The response regulator receiver domain of a Bacteroidota protein posed a problem of mixed chemistry. Across the helices, strands and loops of the site, acidic and basic side chains lay among scattered hydrophobic ones, so an antibody Fv had to find nonpolar contacts without burying unpaired charges.

Target sequence: MIKSLKILLVEDNPLNQKIVVFHLKKNHHLVQVSSTGEEALAAFEKEHFDVVLMDLMLPGMDGYETTVRMREIESEDKMRKRSLIFALTANTLDNDRERCIKQGMDEFISKPFDMNKLNHILEKSFDNE

Starting Fv: VH: EVQLVESGGGLVQPGGSLRLSCAASGFTIDGYVIHWVRQAPGKGLEWVAYIKILSDLTSYADSVKGRFTISADTSKNTAYLQMNSLRAEDTAVYYCARENRRLPLALDYWGQGTLVTVSS VL: DIQMTQSPSSLSASVGDRVTITCRASQSVGIYVAWYQQKPGKAPKLLIYSASRLYSGVPSRFSGSRSGTDFTLTISSLQPEDFATYYCQQSYNLGGPLTFGQGTKVEIK

All structures and effects on binding described here were computed predictions, not laboratory measurements. Numbering runs sequentially along each chain; antibody residues are marked heavy or light, and unmarked residues belong to the target. Each step modified the incumbent, the best design up to that point.

## Step 1

The first replacement was heavy lysine 52 to glutamate, in CDR-H2, where the lysine rested against Ile101. Binding was predicted to weaken sharply. No reliable pose emerged, but repulsion from nearby Asp106 may have contributed.

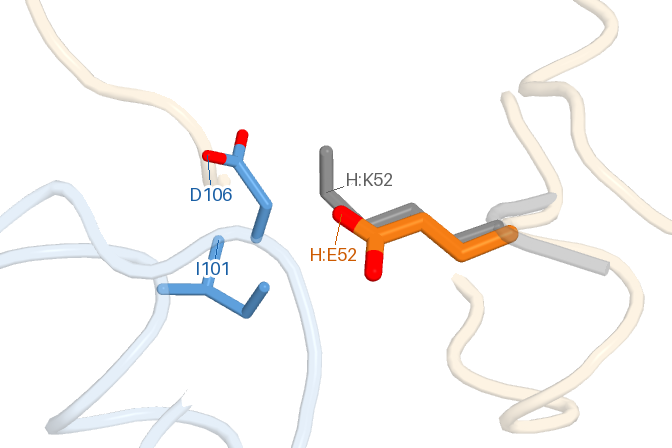
Heavy lysine 52 to glutamate, overlaid on the earlier pose, with the old side chain gray, the new one orange, and target Ile101 and Asp106 blue. These views use one predicted model apiece and draw its polar contacts as dashes; some don't hold up in repeat predictions, and the text doesn't count them.

## Step 2

Heavy lysine 52 to tyrosine altered the same neighbor of Ile101. The computed verdict was strongly detrimental. The Fv could not be placed with confidence; failure of a neutral ring too suggested a need for lysine's charge or slender shape.

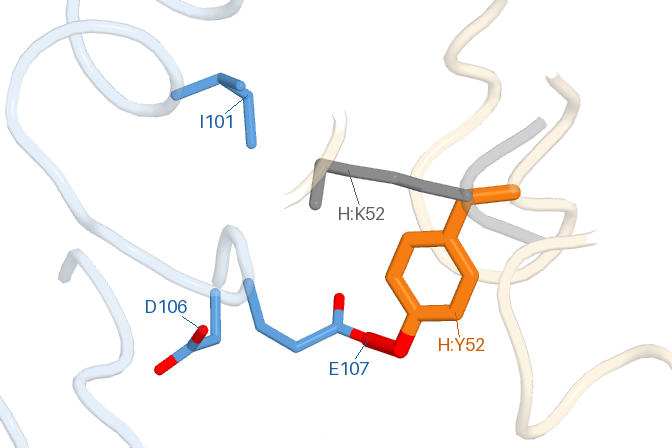
Heavy lysine 52 to tyrosine, with Ile101, Asp106 and Glu107.

## Step 3

Heavy serine 55 to proline replaced a residue that touched Phe108 and made backbone hydrogen bonds to Arg97 and Glu107. Predicted affinity stood far below the incumbent's. The pose was uncertain, but proline lacks an amide hydrogen and restricts the backbone, which plausibly disrupted that bonding.

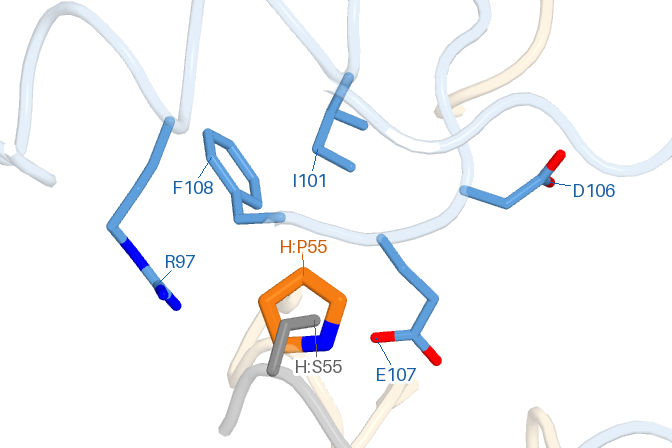
Heavy serine 55 to proline, with Arg97, Glu107 and Phe108.

## Step 4

This step combined heavy phenylalanine 27 to glutamate, heavy aspartate 30 to tryptophan and heavy aspartate 56 to glutamine. The first residue had no stable target contact, the second lay against Lys124, and the third grazed Arg97. The variant looked like a worse binder in the model. No dependable pose resulted, and no single replacement could be blamed.

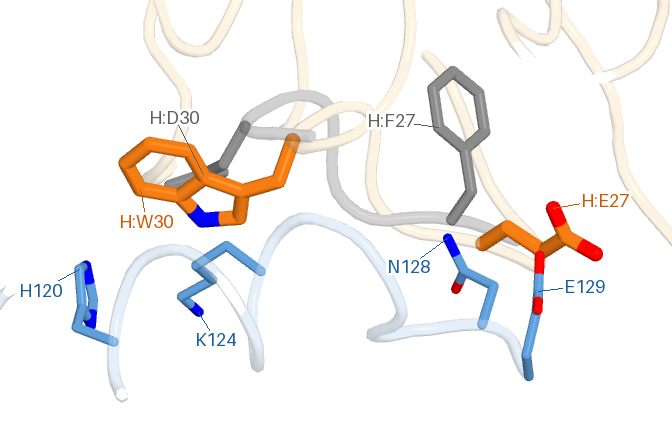
Heavy aspartate 30 to tryptophan and heavy phenylalanine 27 to glutamate, with Lys124 and Asn128.

## Step 5

Heavy glycine 31 to glutamate added a side chain where CDR-H1 skimmed Lys124 and Ser125. The association was expected to weaken greatly. The pose was unresolved; the loop possibly needed glycine's small size or backbone freedom.

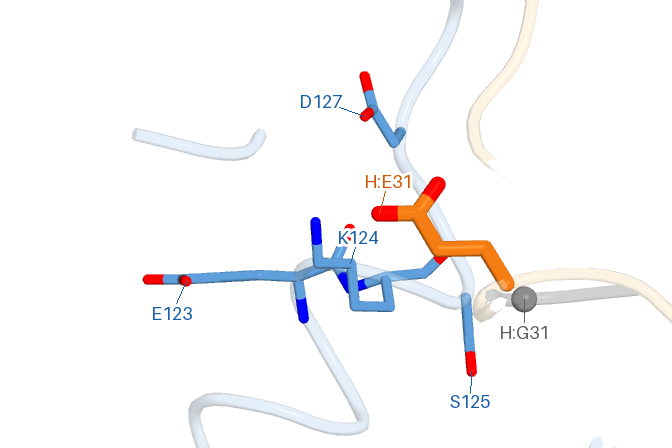
Heavy glycine 31 to glutamate, overlaid on the earlier pose, with Lys124 and Ser125.

## Step 6

Heavy leucine 54 to tyrosine, heavy serine 55 to leucine and heavy leucine 57 to tryptophan came together. The leucines had touched Glu107 with Lys124, and Ile101, respectively, while the serine bonded to Arg97 and Glu107. The prediction was severely unfavorable. No credible pose remained, perhaps because the larger side chains jointly crowded CDR-H2.

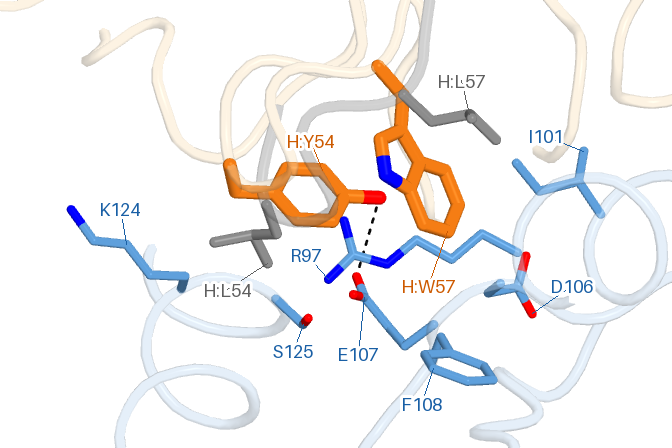
Heavy leucine 57 to tryptophan and heavy leucine 54 to tyrosine, with Ile101, Glu107 and Lys124.

## Step 7

Light tyrosine 32 to phenylalanine removed the hydroxyl from a CDR-L1 residue that brushed Arg71 and Ser75. Modelled affinity fell below the incumbent's. Placement became unreliable, and those faint contacts did not explain the loss.

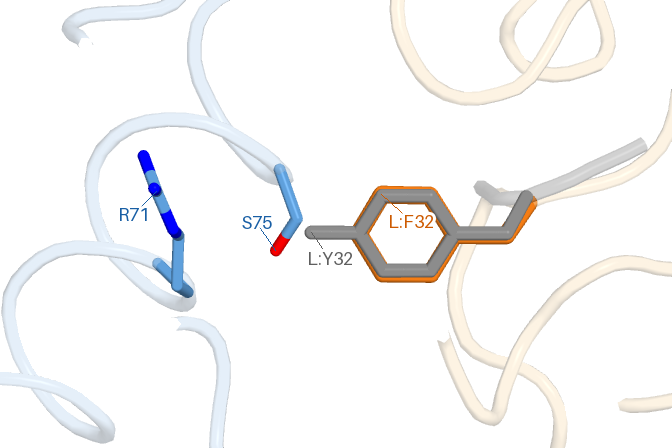
Light tyrosine 32 to phenylalanine, with Arg71 and Ser75.

## Step 8

Light glycine 96 to arginine changed a CDR-L3 position with no lasting target contact. The modelled variant looked like a better binder and became the incumbent. The arginine also lacked a consistent partner at this stage, leaving the gain unexplained.

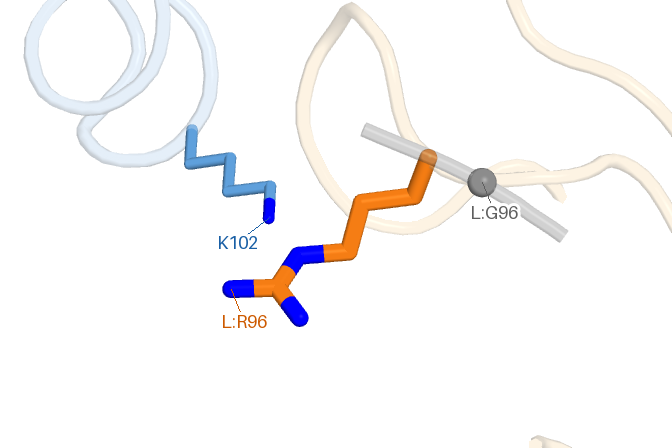
Light glycine 96 to arginine, with Lys102.

## Step 9

Heavy leucine 57 to valine accompanied two CDR-L3 replacements, light asparagine 93 to tyrosine and light proline 97 to glutamate. Only the leucine had a regular partner, Ile101. Binding was predicted to strengthen, and all three were retained. Heavy Val57 kept Ile101, light Tyr93 lay against Arg71, Glu72 and Ser75, and light Leu94 reached Val68; light Glu97 remained unengaged. Aromatic packing along the helix was a plausible cause, though no variant isolated it.

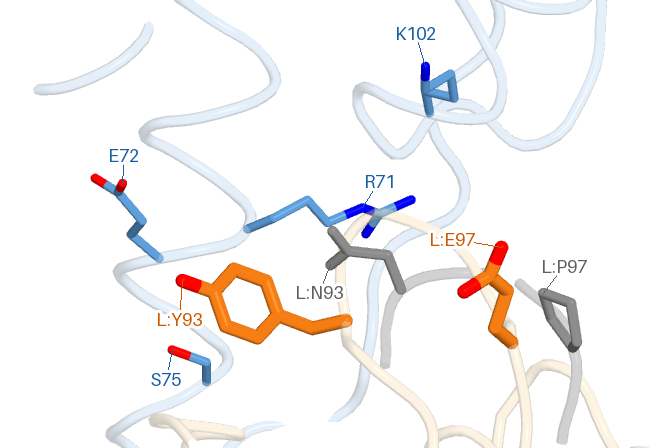
Light asparagine 93 to tyrosine and light proline 97 to glutamate, with Arg71, Glu72, Ser75 and Lys102.

## Step 10

Heavy tyrosine 32 to serine shortened a CDR-H1 residue that grazed Asn128. The computed effect was negligible, and the incumbent stayed. The serine hydrogen-bonded to Asn128, which heavy Phe27 and heavy Thr28 also engaged. Lost contacts of heavy Arg101 with Ser125 and light Leu94 with Val68 may have offset this.

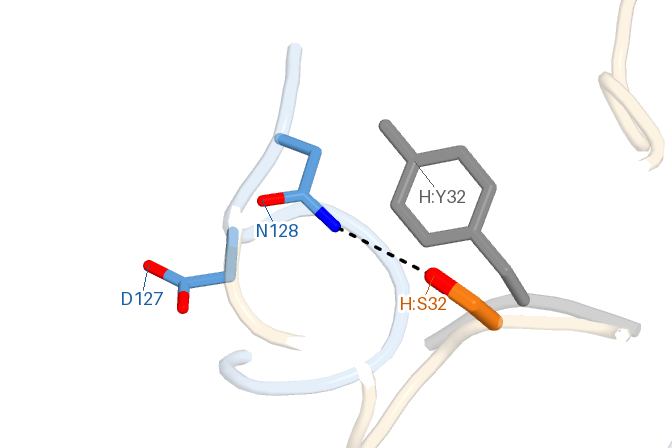
Heavy tyrosine 32 to serine, with Asp127 and Asn128.

## Step 11

Heavy leucine 103 to serine altered a CDR-H3 residue without a stable target partner. Predicted affinity stood above the incumbent's, and the replacement was kept. The serine was equally unengaged, but heavy Lys52 gained a salt bridge to Glu107, heavy Leu54 reached Ile121 and heavy Val57 reached Glu98, while heavy Ser55 and heavy Arg101 lost some contacts. The benefit was probably indirect.

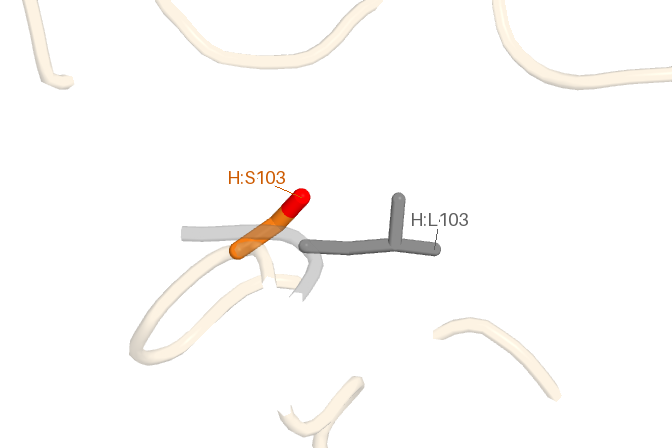
Heavy leucine 103 to serine, with the old binder overlaid on the new pose.

## Step 12

Heavy leucine 54 to valine trimmed a side chain touching Glu107, Ile121 and Lys124. The variant looked like a stronger binder in the model and was carried forward. Valine retained Ile121 and Lys124, heavy Lys52 left Ile101 and formed a salt bridge with Asp106, and light Ile31 reached Glu76, although heavy Thr28 lost its bond to Asp127. The shorter group may have let CDR-H2 settle more favorably.

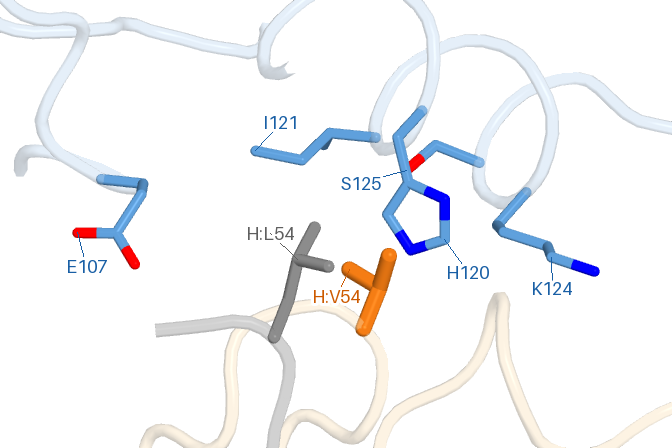
Heavy leucine 54 to valine, with Glu107, Ile121 and Lys124.

## Step 13

Heavy lysine 52 to phenylalanine replaced the ionic partner of Asp106. Binding was expected to weaken severely. The ring only brushed Asp106 and Ser125, and heavy Arg101 lost a salt bridge to Asp127. Together with steps 1 and 2, this suggested that the acidic patch favored a cation.

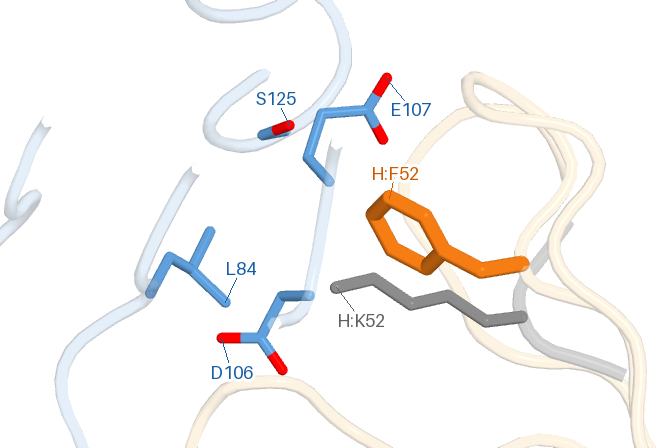
Heavy lysine 52 to phenylalanine, with Asp106, Glu107 and Ser125.

## Step 14

Heavy aspartate 30 to serine changed a residue that both touched and ion-paired with Lys124. The predicted verdict was neutral, so aspartate remained. Serine preserved the packing, suggesting that the salt bridge added little, as is common when water competes for both charges.

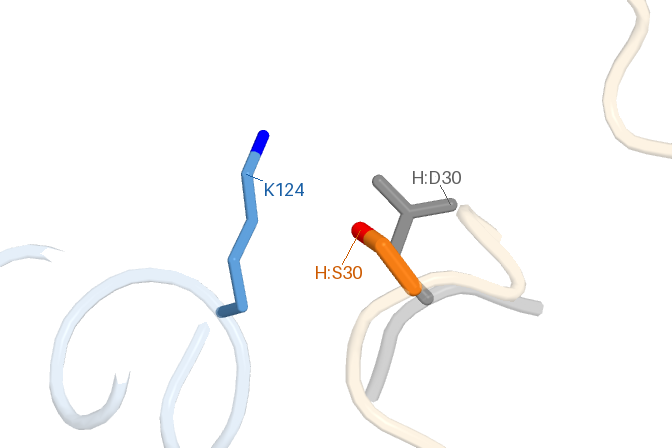
Heavy aspartate 30 to serine, with Lys124.

## Step 15

Heavy aspartate 30 to serine, heavy lysine 52 to phenylalanine and heavy valine 54 to leucine were combined. The charged residues had paired with Lys124 and Asp106, respectively, and the valine touched Ile121 and Lys124. Computed affinity stood below the incumbent's. Both salt bridges disappeared, although heavy Phe52 met Ile101 and Asp106, and heavy Leu54 regained Glu107. This packing may explain why the loss was milder than with phenylalanine alone.

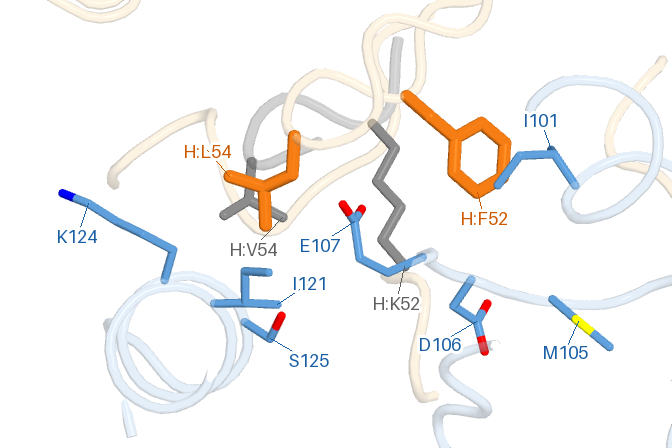
Heavy valine 54 to leucine and heavy lysine 52 to phenylalanine, with Ile101, Asp106, Glu107 and Lys124.

## Step 16

Heavy glycine 31 to threonine enlarged the residue skimming Lys124 and Ser125. The modelled variant looked like a much worse binder. Threonine rested on Lys124, but heavy Asp30 and heavy Lys52 lost their salt bridges. As with glutamate, a side chain here may have disturbed the loop's fit.

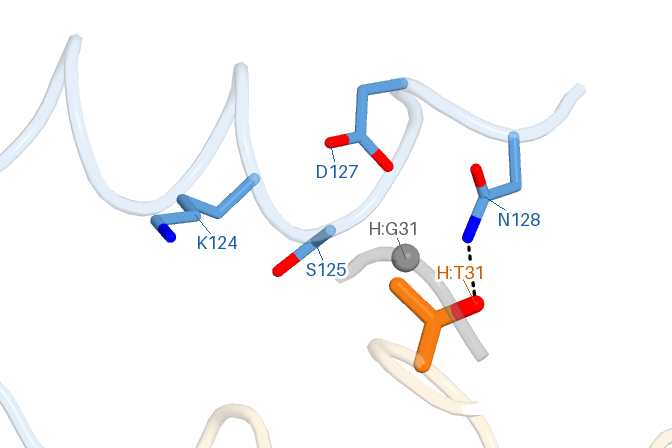
Heavy glycine 31 to threonine, with Lys124 and Ser125.

## Step 17

Heavy serine 55 to alanine removed the hydroxyl from a residue that touched Glu107 and made a backbone hydrogen bond to Arg97. Binding was predicted to weaken greatly. The Arg97 bond survived, but the Glu107 contact did not. Alongside the proline result, this suggested a preference for a small polar residue, though the contacts hardly explained so large a loss.

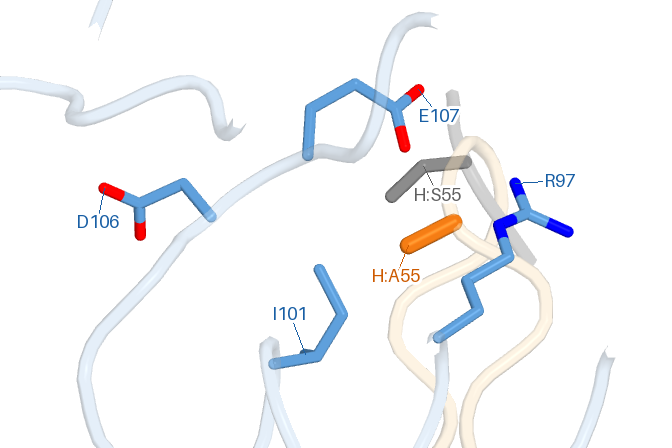
Heavy serine 55 to alanine, with Arg97 and Glu107.

## Final design and target preferences

The best design came from step 12 and was predicted to bind far better than the start, with a confidently modelled interface. It carried the new residues Val54, Val57 and Ser103 on the heavy chain and Tyr93, Arg96 and Glu97 on the light chain.

Final Fv: VH: EVQLVESGGGLVQPGGSLRLSCAASGFTIDGYVIHWVRQAPGKGLEWVAYIKIVSDVTSYADSVKGRFTISADTSKNTAYLQMNSLRAEDTAVYYCARENRRSPLALDYWGQGTLVTVSS VL: DIQMTQSPSSLSASVGDRVTITCRASQSVGIYVAWYQQKPGKAPKLLIYSASRLYSGVPSRFSGSRSGTDFTLTISSLQPEDFATYYCQQSYYLGRELTFGQGTKVEIK

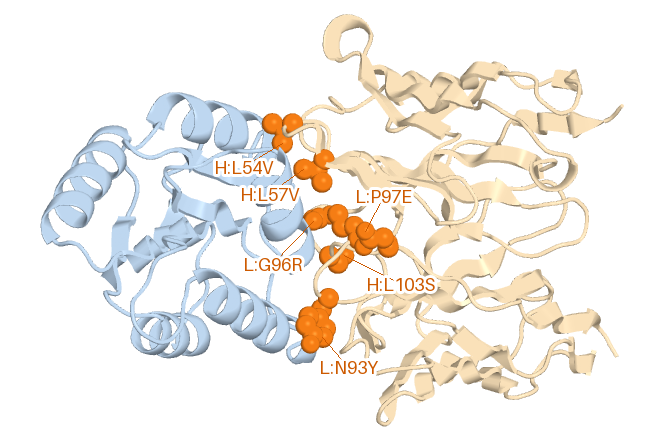
The final complex, with the target pale blue, the binder pale orange and the replaced side chains as orange spheres.

The predictions favored cations facing the target's acidic residues. Heavy Lys52, paired with Asp106, had the strongest support. In the final model light Arg96 also bridged to Asp106, despite nearby Arg82. Heavy Arg101 paired with Asp127 and Glu129, and light Arg66 with Glu76, though neither was varied.

Around these charges, the predictions favored compact aliphatic groups at heavy 54, against Ile121 and Lys124, and, less certainly, heavy 57, against Ile101. They preferred serine at heavy 55 and heavy 103, glycine at heavy 31, and tyrosines facing the Ser75 helix at light 32 and light 93, the latter tested only in combination. Heavy 30 and heavy 32 tolerated serine. The changes to avoid were removing the charge at heavy 52, adding a side chain at heavy 31, deleting the hydroxyl at heavy 55 or light 32, and loading CDR-H2 with bulky residues.